Scientist: The surface our binder covers on 7,8-dihydroneopterin aldolase, an enzyme of folate synthesis, spans a short helix, neighboring strands and loops. It offers tyrosine rings, a leucine and exposed backbone, along with several charged side chains. The binder is a helical miniprotein of 78 residues.

The target sequence is: MKEASLMRLSIKSAQFYSYHGVKQEEQTLGGKYEVDLDLYYDATQAIVNDDVKYALNYEEAFYCIEEVINSDEGYNLVETIANEILQMAMEKFSNLEKANVRVRKMSVPIRRVVDYIEAEQTLIRKK

The starting binder is: GFSPEAQRLFQEIKDLMKEKQNLLKPSEIDKIVRLHEKLLDKVIDAKNDPNHERMIEKLKAIKAIVREAVEEQAALNQ

Here is the predicted structure of the unmutated complex.
């Protein structure tokens, strides 16, 4: 009736070695990526029943990240990777109301100056 | 370009990482990253490594890290 019961399922610092970017050496040598994914869903049924059947399956959430980041199709931009992960998560979990992703490219050409480049995106399901 | 041996190693490493990187510990991934950083630095200097010997040595080290992790997992599944 009243208050929203949004639960946040978080996957933090998922680490991958993958082959993305516009530069030839990035596509050839690859680099390290880290991903944070926050998934917001109505957990009422999972809580009432104490049953993983009604919860957001964190292994399936991780596979959404892995499927995108390890895709045979290399992406040029971290923004594209971020958006693809969110789209896959929204398609995978019909009860997902909101998602936030942070994609960090750890192996960057300017690594002496910065530790990583990060793209963050939030997607809210339209009703 | 890269020599045929280097190109073969690049492709072999890429195939292994796409399929088997889930068998690697975070420390092993970090070691691979450090080896790749050395490839991006002065070690890949065509004037000083015309046959890509230092690059090929590092590529073989990366491949060995992945192969050893795969072999360790196979032994545990026995």
């Amino acid at each position: 009736m009243k208050e929203a019961s949004l639960m946040r399922l978080s996957i933090k610092s998922a680490q991958f070695y993958s082959y993305h970017g516009v530069k030839q050496e990035e596509q050839t040598l690859g680099g390290k990526y880290e991903v944070d994914l926050d998934l917001y869903y109505d957990a009422t049924q999972a809580i009432v029943n104490d049953d993983v059947k009604y919860a957001l399956n964190y292994e399936e959430a991780f596979y959404c990240i892995e499927e995108v980041i390890n895709s045979d199709e290399g992406y040029n931009l971290v923004e594209t990777i971020a958006n693809e992960i969110l789209q896959m998560a929204m398609e995978k979990f019909s009860n997902l109301e909101k998602a936030n992703v942070r994609v960090r490219k750890m192996s960057v050409p300017i690594r002496r100056v910065v530790d990583y480049i990060e793209a963050e995106q939030t997607l809210i399901r339209k009703k | 370009g890269f020599s045929p041996e280097a190109q073969r190693l690049f492709q072999e490493i890429k195939d292994l990482m796409k399929e088997k990187q889930n068998l690697l510990k975070p420390s092993e991934i970090d070691k691979i990253v450090r080896l790749h950083e050395k490839l991006l630095d002065k070690v890949i200097d065509a004037k000083n490594d015309p046959n890509h010997e230092r690059m090929i040595e590092k590529l073989k080290a990366i491949k060995a890290i992945v192969r050893e992790a795969v072999e360790e997992q196979a032994a545990l599944n026995q």

Colleague: Every structure and every shift in binding here comes from prediction, with nothing measured. Each candidate is made from the best design so far, the baseline, and compared with it.

Scientist: How would you tag the candidate with F2P and A6V: better, worse or tie?

Colleague: A predicted tie, so the baseline stays. Binder F2, in a loop, only grazes target T28, and binder A6 in helix 1 has no lasting contact. The candidate can't be placed reliably on the target, but there seems little to lose at either position.

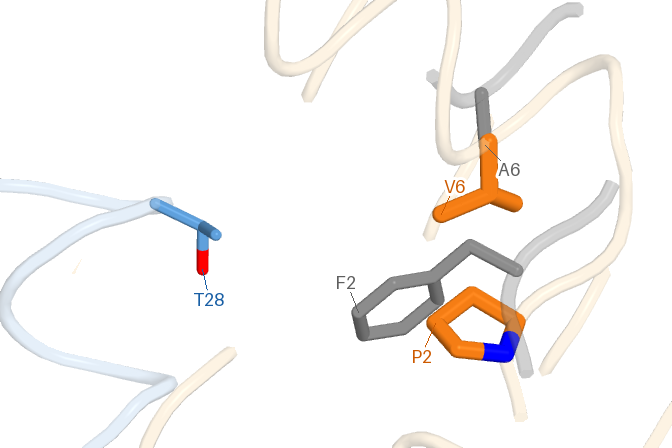
F2P and A6V are shown with target T28, with old side chains in gray, new ones in orange and target residues in blue. Only one of the repeated predictions is pictured each time, with dashes for its possible hydrogen bonds; some don't hold up in repeat predictions, and the text doesn't count them.

Scientist: What happens to binding when the binder carries K14I and H36S?

Colleague: It is predicted to deteriorate. In the baseline, binder K14 in helix 1 rests against target Y19. Binder H36 in helix 2 touches target Y17 and L29, hydrogen bonding to the tyrosine and to the leucine's backbone. Serine may be too short to do that, but the new pose is uncertain and either change could be responsible.

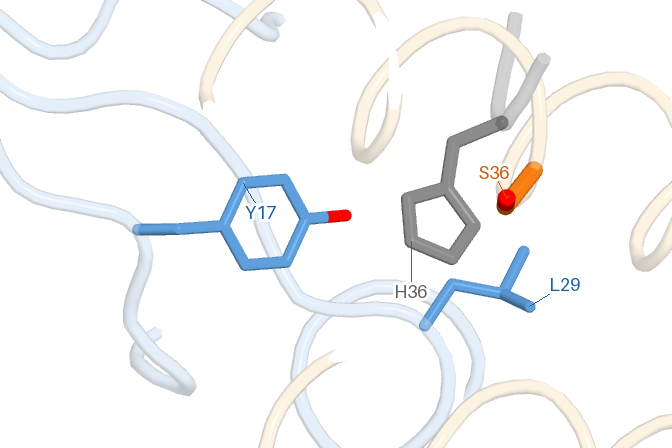
H36S is overlaid on the earlier pose beside target Y17 and L29.

Scientist: Should we consider H36L with I44E a downgrade from the baseline?

Colleague: Yes, a predicted downgrade. Leucine's side chain cannot make the histidine's hydrogen bonds. Binder I44, further along helix 2, has no steady partner on the target, and without a trustworthy pose I can't say what a negative charge does there.

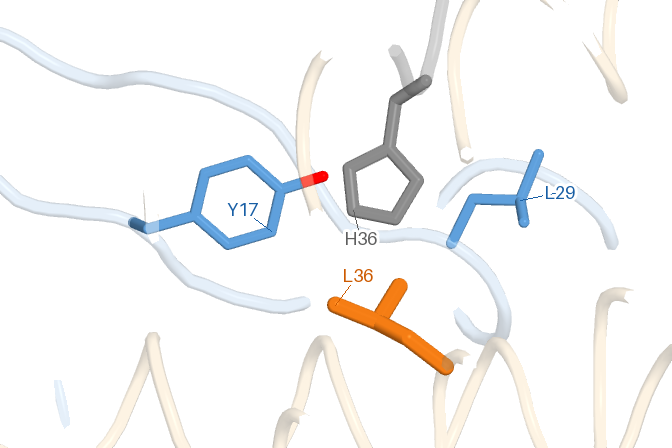
H36L is laid onto the earlier pose with target Y17 and L29.

Scientist: And H36L alone: better, worse or tie?

Colleague: Worse, by prediction, and here the loss belongs to a single change. Leucine could in principle still lie against target Y17 and L29, although its placement is unresolved. I infer that hydrophobic bulk is not enough at a site that also offers hydrogen bonding partners.

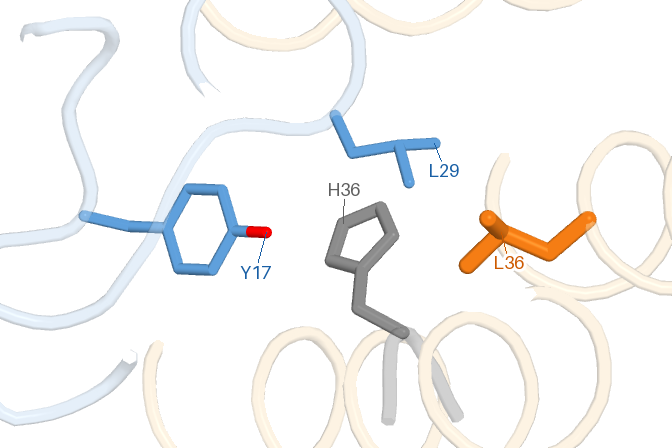
Target Y17 and L29 accompany H36L, superimposed on the earlier pose.

Scientist: What do F10L and L39K together do to binding?

Colleague: They are expected to weaken it. Binder F10 in helix 1 covers target T28 and L29, and binder L39 in helix 2 meets that same leucine. No dependable pose emerges, but shrinking one hydrophobic side chain and putting a charge on the other plausibly leaves this patch less well covered.

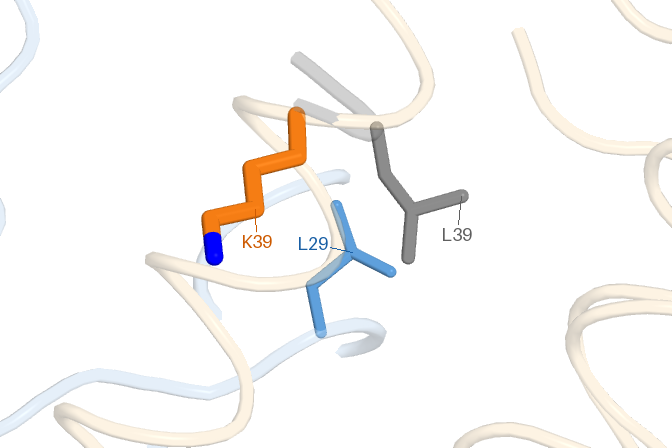
L39K appears beside target L29, laid onto the earlier pose.

Scientist: Is the candidate with P26L and H36V a downgrade?

Colleague: Yes, according to the prediction. Binder P26, in a loop, only brushes target Q15. Valine at binder position 36 is short and nonpolar, so it cannot replace the hydrogen bonds to target Y17 and L29. That would fit the H36L result, though the pose is uncertain and the loop change may also matter.

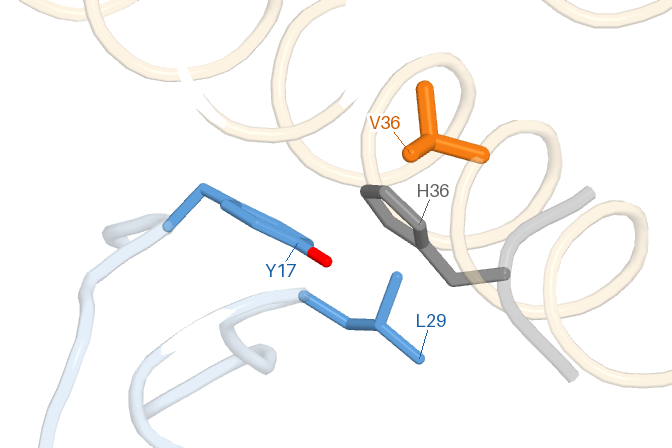
H36V is set on the earlier pose with target Y17 and L29.

Scientist: Which tag does I13L get: better, worse or tie?

Colleague: Worse, as computed. Binder I13 in helix 1 hardly reaches target Y19, and the leucine can't be placed with confidence, so the contacts don't explain this. The two side chains differ only in branching, which might affect how the binder's own helices fit together.

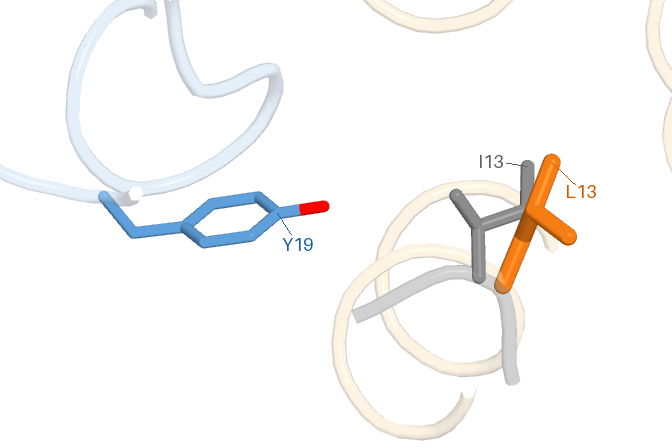
I13L is shown on the earlier pose near target Y19.

Scientist: What happens to binding with K14Y?

Colleague: Predicted binding deteriorates. The binder's lysine lies against target Y19, and its flexible hydrocarbon stem is well suited to an aromatic face. A broad, rigid tyrosine may fit that space less easily, though there is no reliable pose to confirm it.

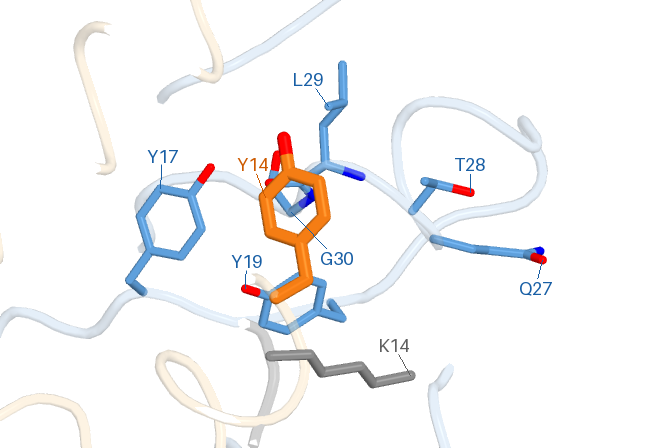
K14Y is overlaid on the earlier pose among target residues including Y17, Y19, T28 and L29.

Scientist: Would V33Q with H36L count as a downgrade?

Colleague: Yes, a computed downgrade. Binder V33 in helix 2 sits against target Y17 and K32, and glutamine puts a longer, polar group in that spot. Its new contacts are unclear. Since H36L is already unfavorable alone, this says little about glutamine itself.

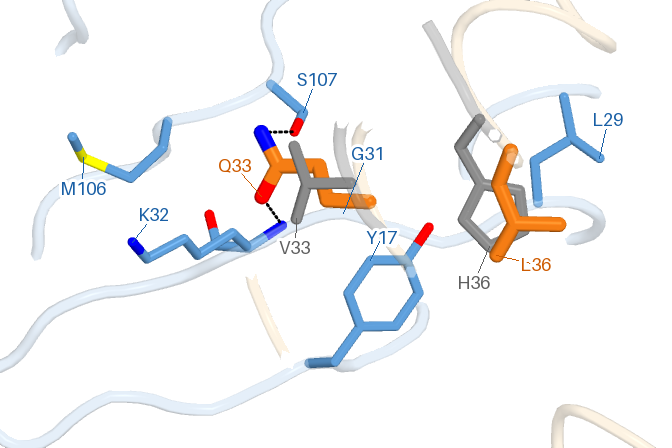
V33Q and H36L are shown with target residues including Y17, L29, K32 and S107.

Scientist: Better, worse or tie for I32V with L39R?

Colleague: The prediction is worse. In helix 2, binder I32 contacts target Y17 and binder L39 contacts target L29. Valine trims the first side chain, and arginine brings charge to the second site. The pose is unsettled, and although both candidates with a positive charge at binder position 39 lose, each carries another change.

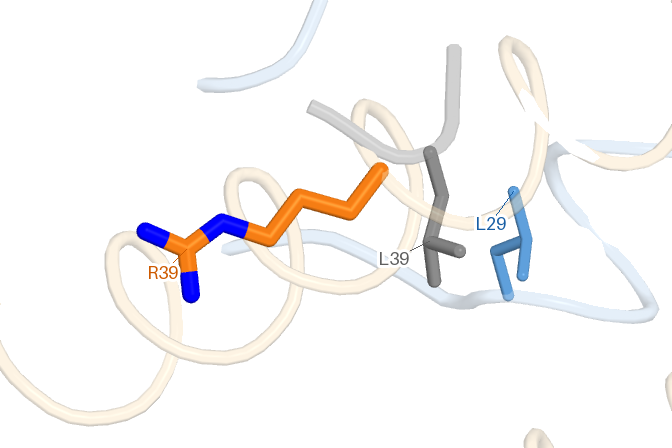
L39R is superimposed on the earlier pose next to target L29.

Scientist: How does binding respond to H36L with D41E?

Colleague: It is expected to decline. Binder D41 in helix 2 forms a salt bridge with target R111. Glutamate keeps the charge and adds length, but the pose is too uncertain to show whether the bridge survives. H36L could account for the loss by itself.

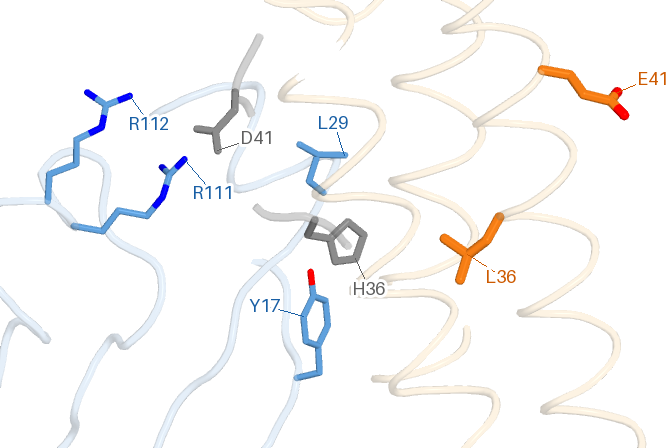
H36L and D41E are laid onto the earlier pose with target Y17, L29, R111 and R112.

Scientist: Should I regard I13F with Q21M as a downgrade?

Colleague: Yes, that is the prediction. Both sit in helix 1, where binder I13 just skims target Y19, while binder Q21 rests on target Y17 and hydrogen bonds to its backbone. Methionine gives up the amide needed for that bond, and phenylalanine adds bulk. Either could hurt, and the new arrangement is unresolved.

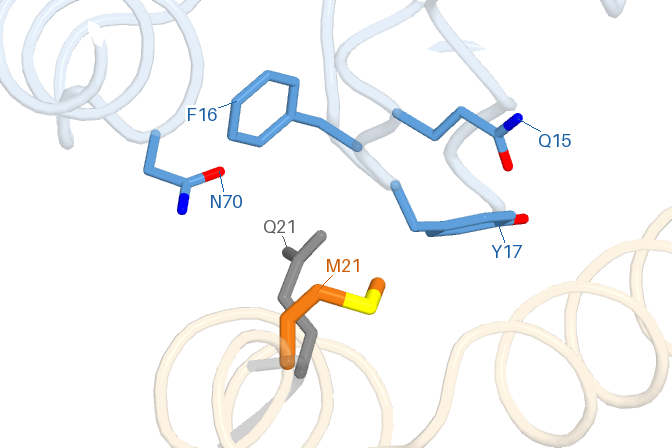
Q21M appears on the earlier pose with target Q15, F16, Y17 and N70.

Scientist: How would you tag I29M with H36R: better, worse or tie?

Colleague: Better, as predicted, and both changes enter the baseline. Binder I29 in helix 2 has no steady contact, whereas methionine reaches target Y17. Binder R36 trades the histidine's hydrogen bonds for one to the backbone of target G30, and lies along target L29 and G30. Elsewhere, binder Q21 gains contact with target F16, and binder E37 forms a salt bridge with target R111. Arginine combines reach with hydrogen bond donors, a pairing that serine, leucine and valine lack. That may explain the gain, but this candidate doesn't separate the two changes.

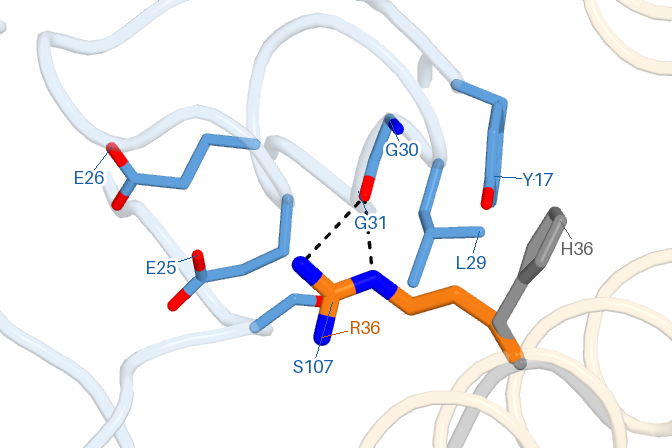
H36R is shown among target residues including Y17, L29, G30 and S107.

Scientist: What happens to binding when this baseline takes K14M and M17V?

Colleague: It is predicted to deteriorate sharply. In helix 1, binder K14 leans on target Y19 and binder M17 on target Y17, so contacts with both tyrosines are at stake. The first change removes a charge, and the second brings a shorter residue that favors helices less. With no credible pose, I can't divide the blame.

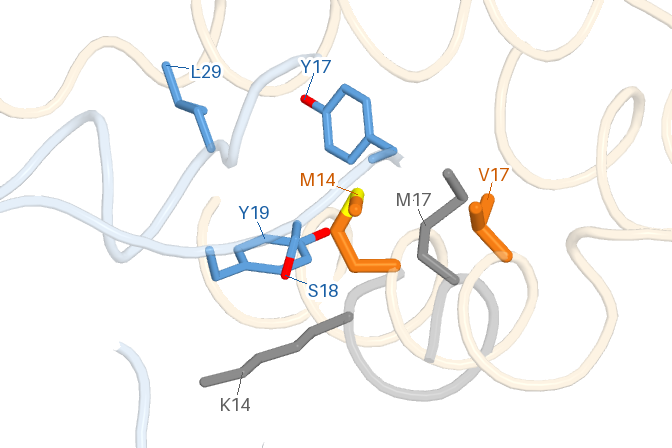
K14M and M17V are overlaid on the earlier pose with target Y17, S18, Y19 and L29.

Scientist: Is Q7K with R67E a downgrade from the baseline?

Colleague: No, a predicted upgrade, and both are carried forward. Neither binder position 7 in helix 1 nor position 67 in helix 3 keeps steady contact with the target, before or after. The contacts don't explain the gain, though the redistributed charge might play a part.

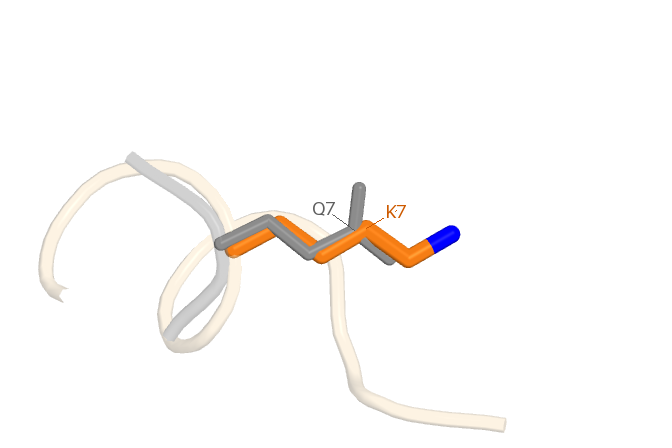
Q7K is shown with no target residue near enough to draw.

Scientist: And the tag for K20Y: better, worse or tie?

Colleague: Far better in the prediction, and it joins the baseline. Neither lysine nor tyrosine at this helix 1 position holds a contact with the target, but the pose shifts. Binder F2 and F10 now meet target Q24, and binder I13 meets target T28. Meanwhile, binder F10 leaves target L29, and binder M17 leaves target Y17. I infer an indirect effect, perhaps through the binder's internal packing, that seats helix 1 more favorably against the target's helix.

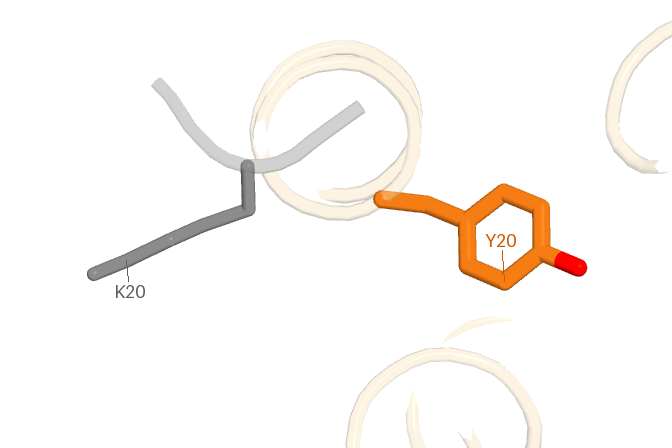
K20Y is shown with the old binder laid onto the new pose and no target residue close enough to draw.

Scientist: What becomes of binding with M29I and E67R?

Colleague: It is expected to stay level, so the baseline keeps M29 and E67. Both changes restore starting residues. Isoleucine touches target Q15, F16, Y17 and K32, just as methionine now does, and binder position 67 still has no steady contact. Binder D30 also gains a salt bridge with target K32. This hints that H36R and Q7K matter more than the changes they come with, although the pose has shifted since then.

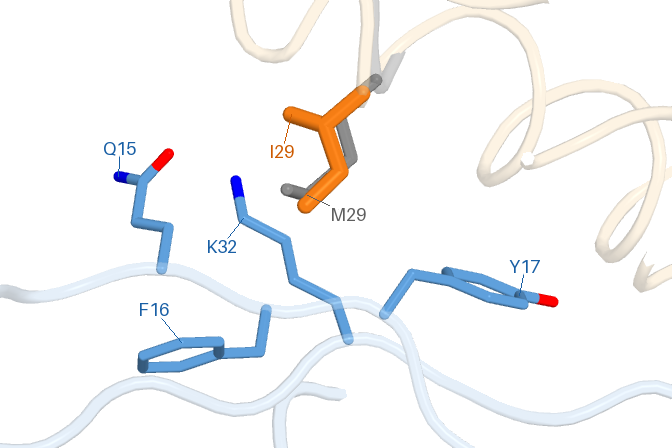
M29I is shown with target Q15, F16, Y17 and K32.

Scientist: Should V43I be considered a downgrade?

Colleague: No, essentially a lateral move by prediction, so valine stays. Binder V43 in helix 2 contacts target E25 and L29. Isoleucine keeps both and also reaches target T28, so there appears to be room for the extra carbon but no clear benefit.

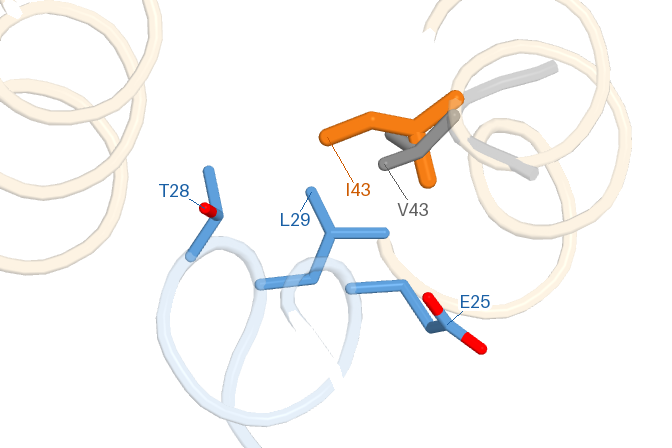
V43I is shown beside target E25, T28 and L29.

Scientist: Which design is best overall?

Colleague: The one carrying Q7K, K20Y, I29M, H36R and R67E. It is predicted to bind far better than the start, and its interface is modelled with confidence.

Its sequence is: GFSPEAKRLFQEIKDLMKEYQNLLKPSEMDKIVRLREKLLDKVIDAKNDPNHERMIEKLKAIKAIVEEAVEEQAALNQ

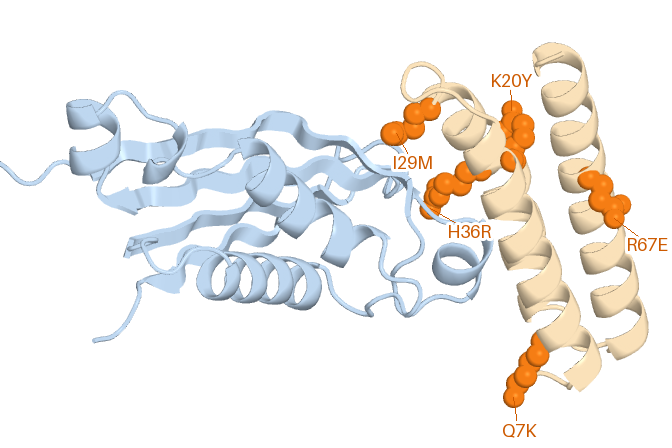
The whole final complex has the target in pale blue and the binder in pale orange, with side chains that differ from the start as orange spheres.

Scientist: So what does this target want from a binder?

Colleague: The predictions favor nonpolar cover for its exposed rings and leucine. Binder M29, I32 and V33 gather around target Y17, while binder M17, L39 and V43 cover target L29. Isoleucine appears to serve about equally well at binder positions 29 and 43. Binder F2, F10 and I13 lie against the target's helix at Q24 and T28, and binder L40 and I44 against target E25.

They also favor polar side chains long enough to reach the target's backbone. Binder R36 hydrogen bonds to the backbone of target G30 and S107, and binder Q21 to that of target Y17, as well as to target Y19. Binder K14 rests on that same Y19, while binder K18 and K47 form salt bridges with target D72 and E25, respectively. Tyrosine at binder position 20 is strongly favored despite having no steady contact.

On the binder, the predictions argue against leucine at 36, leucine at 13 and tyrosine at 14. More tentatively, because these changes come in pairs, they discourage small residues at 36, a positive charge at 39, losing the amide at 21, and replacing K14 and M17 together.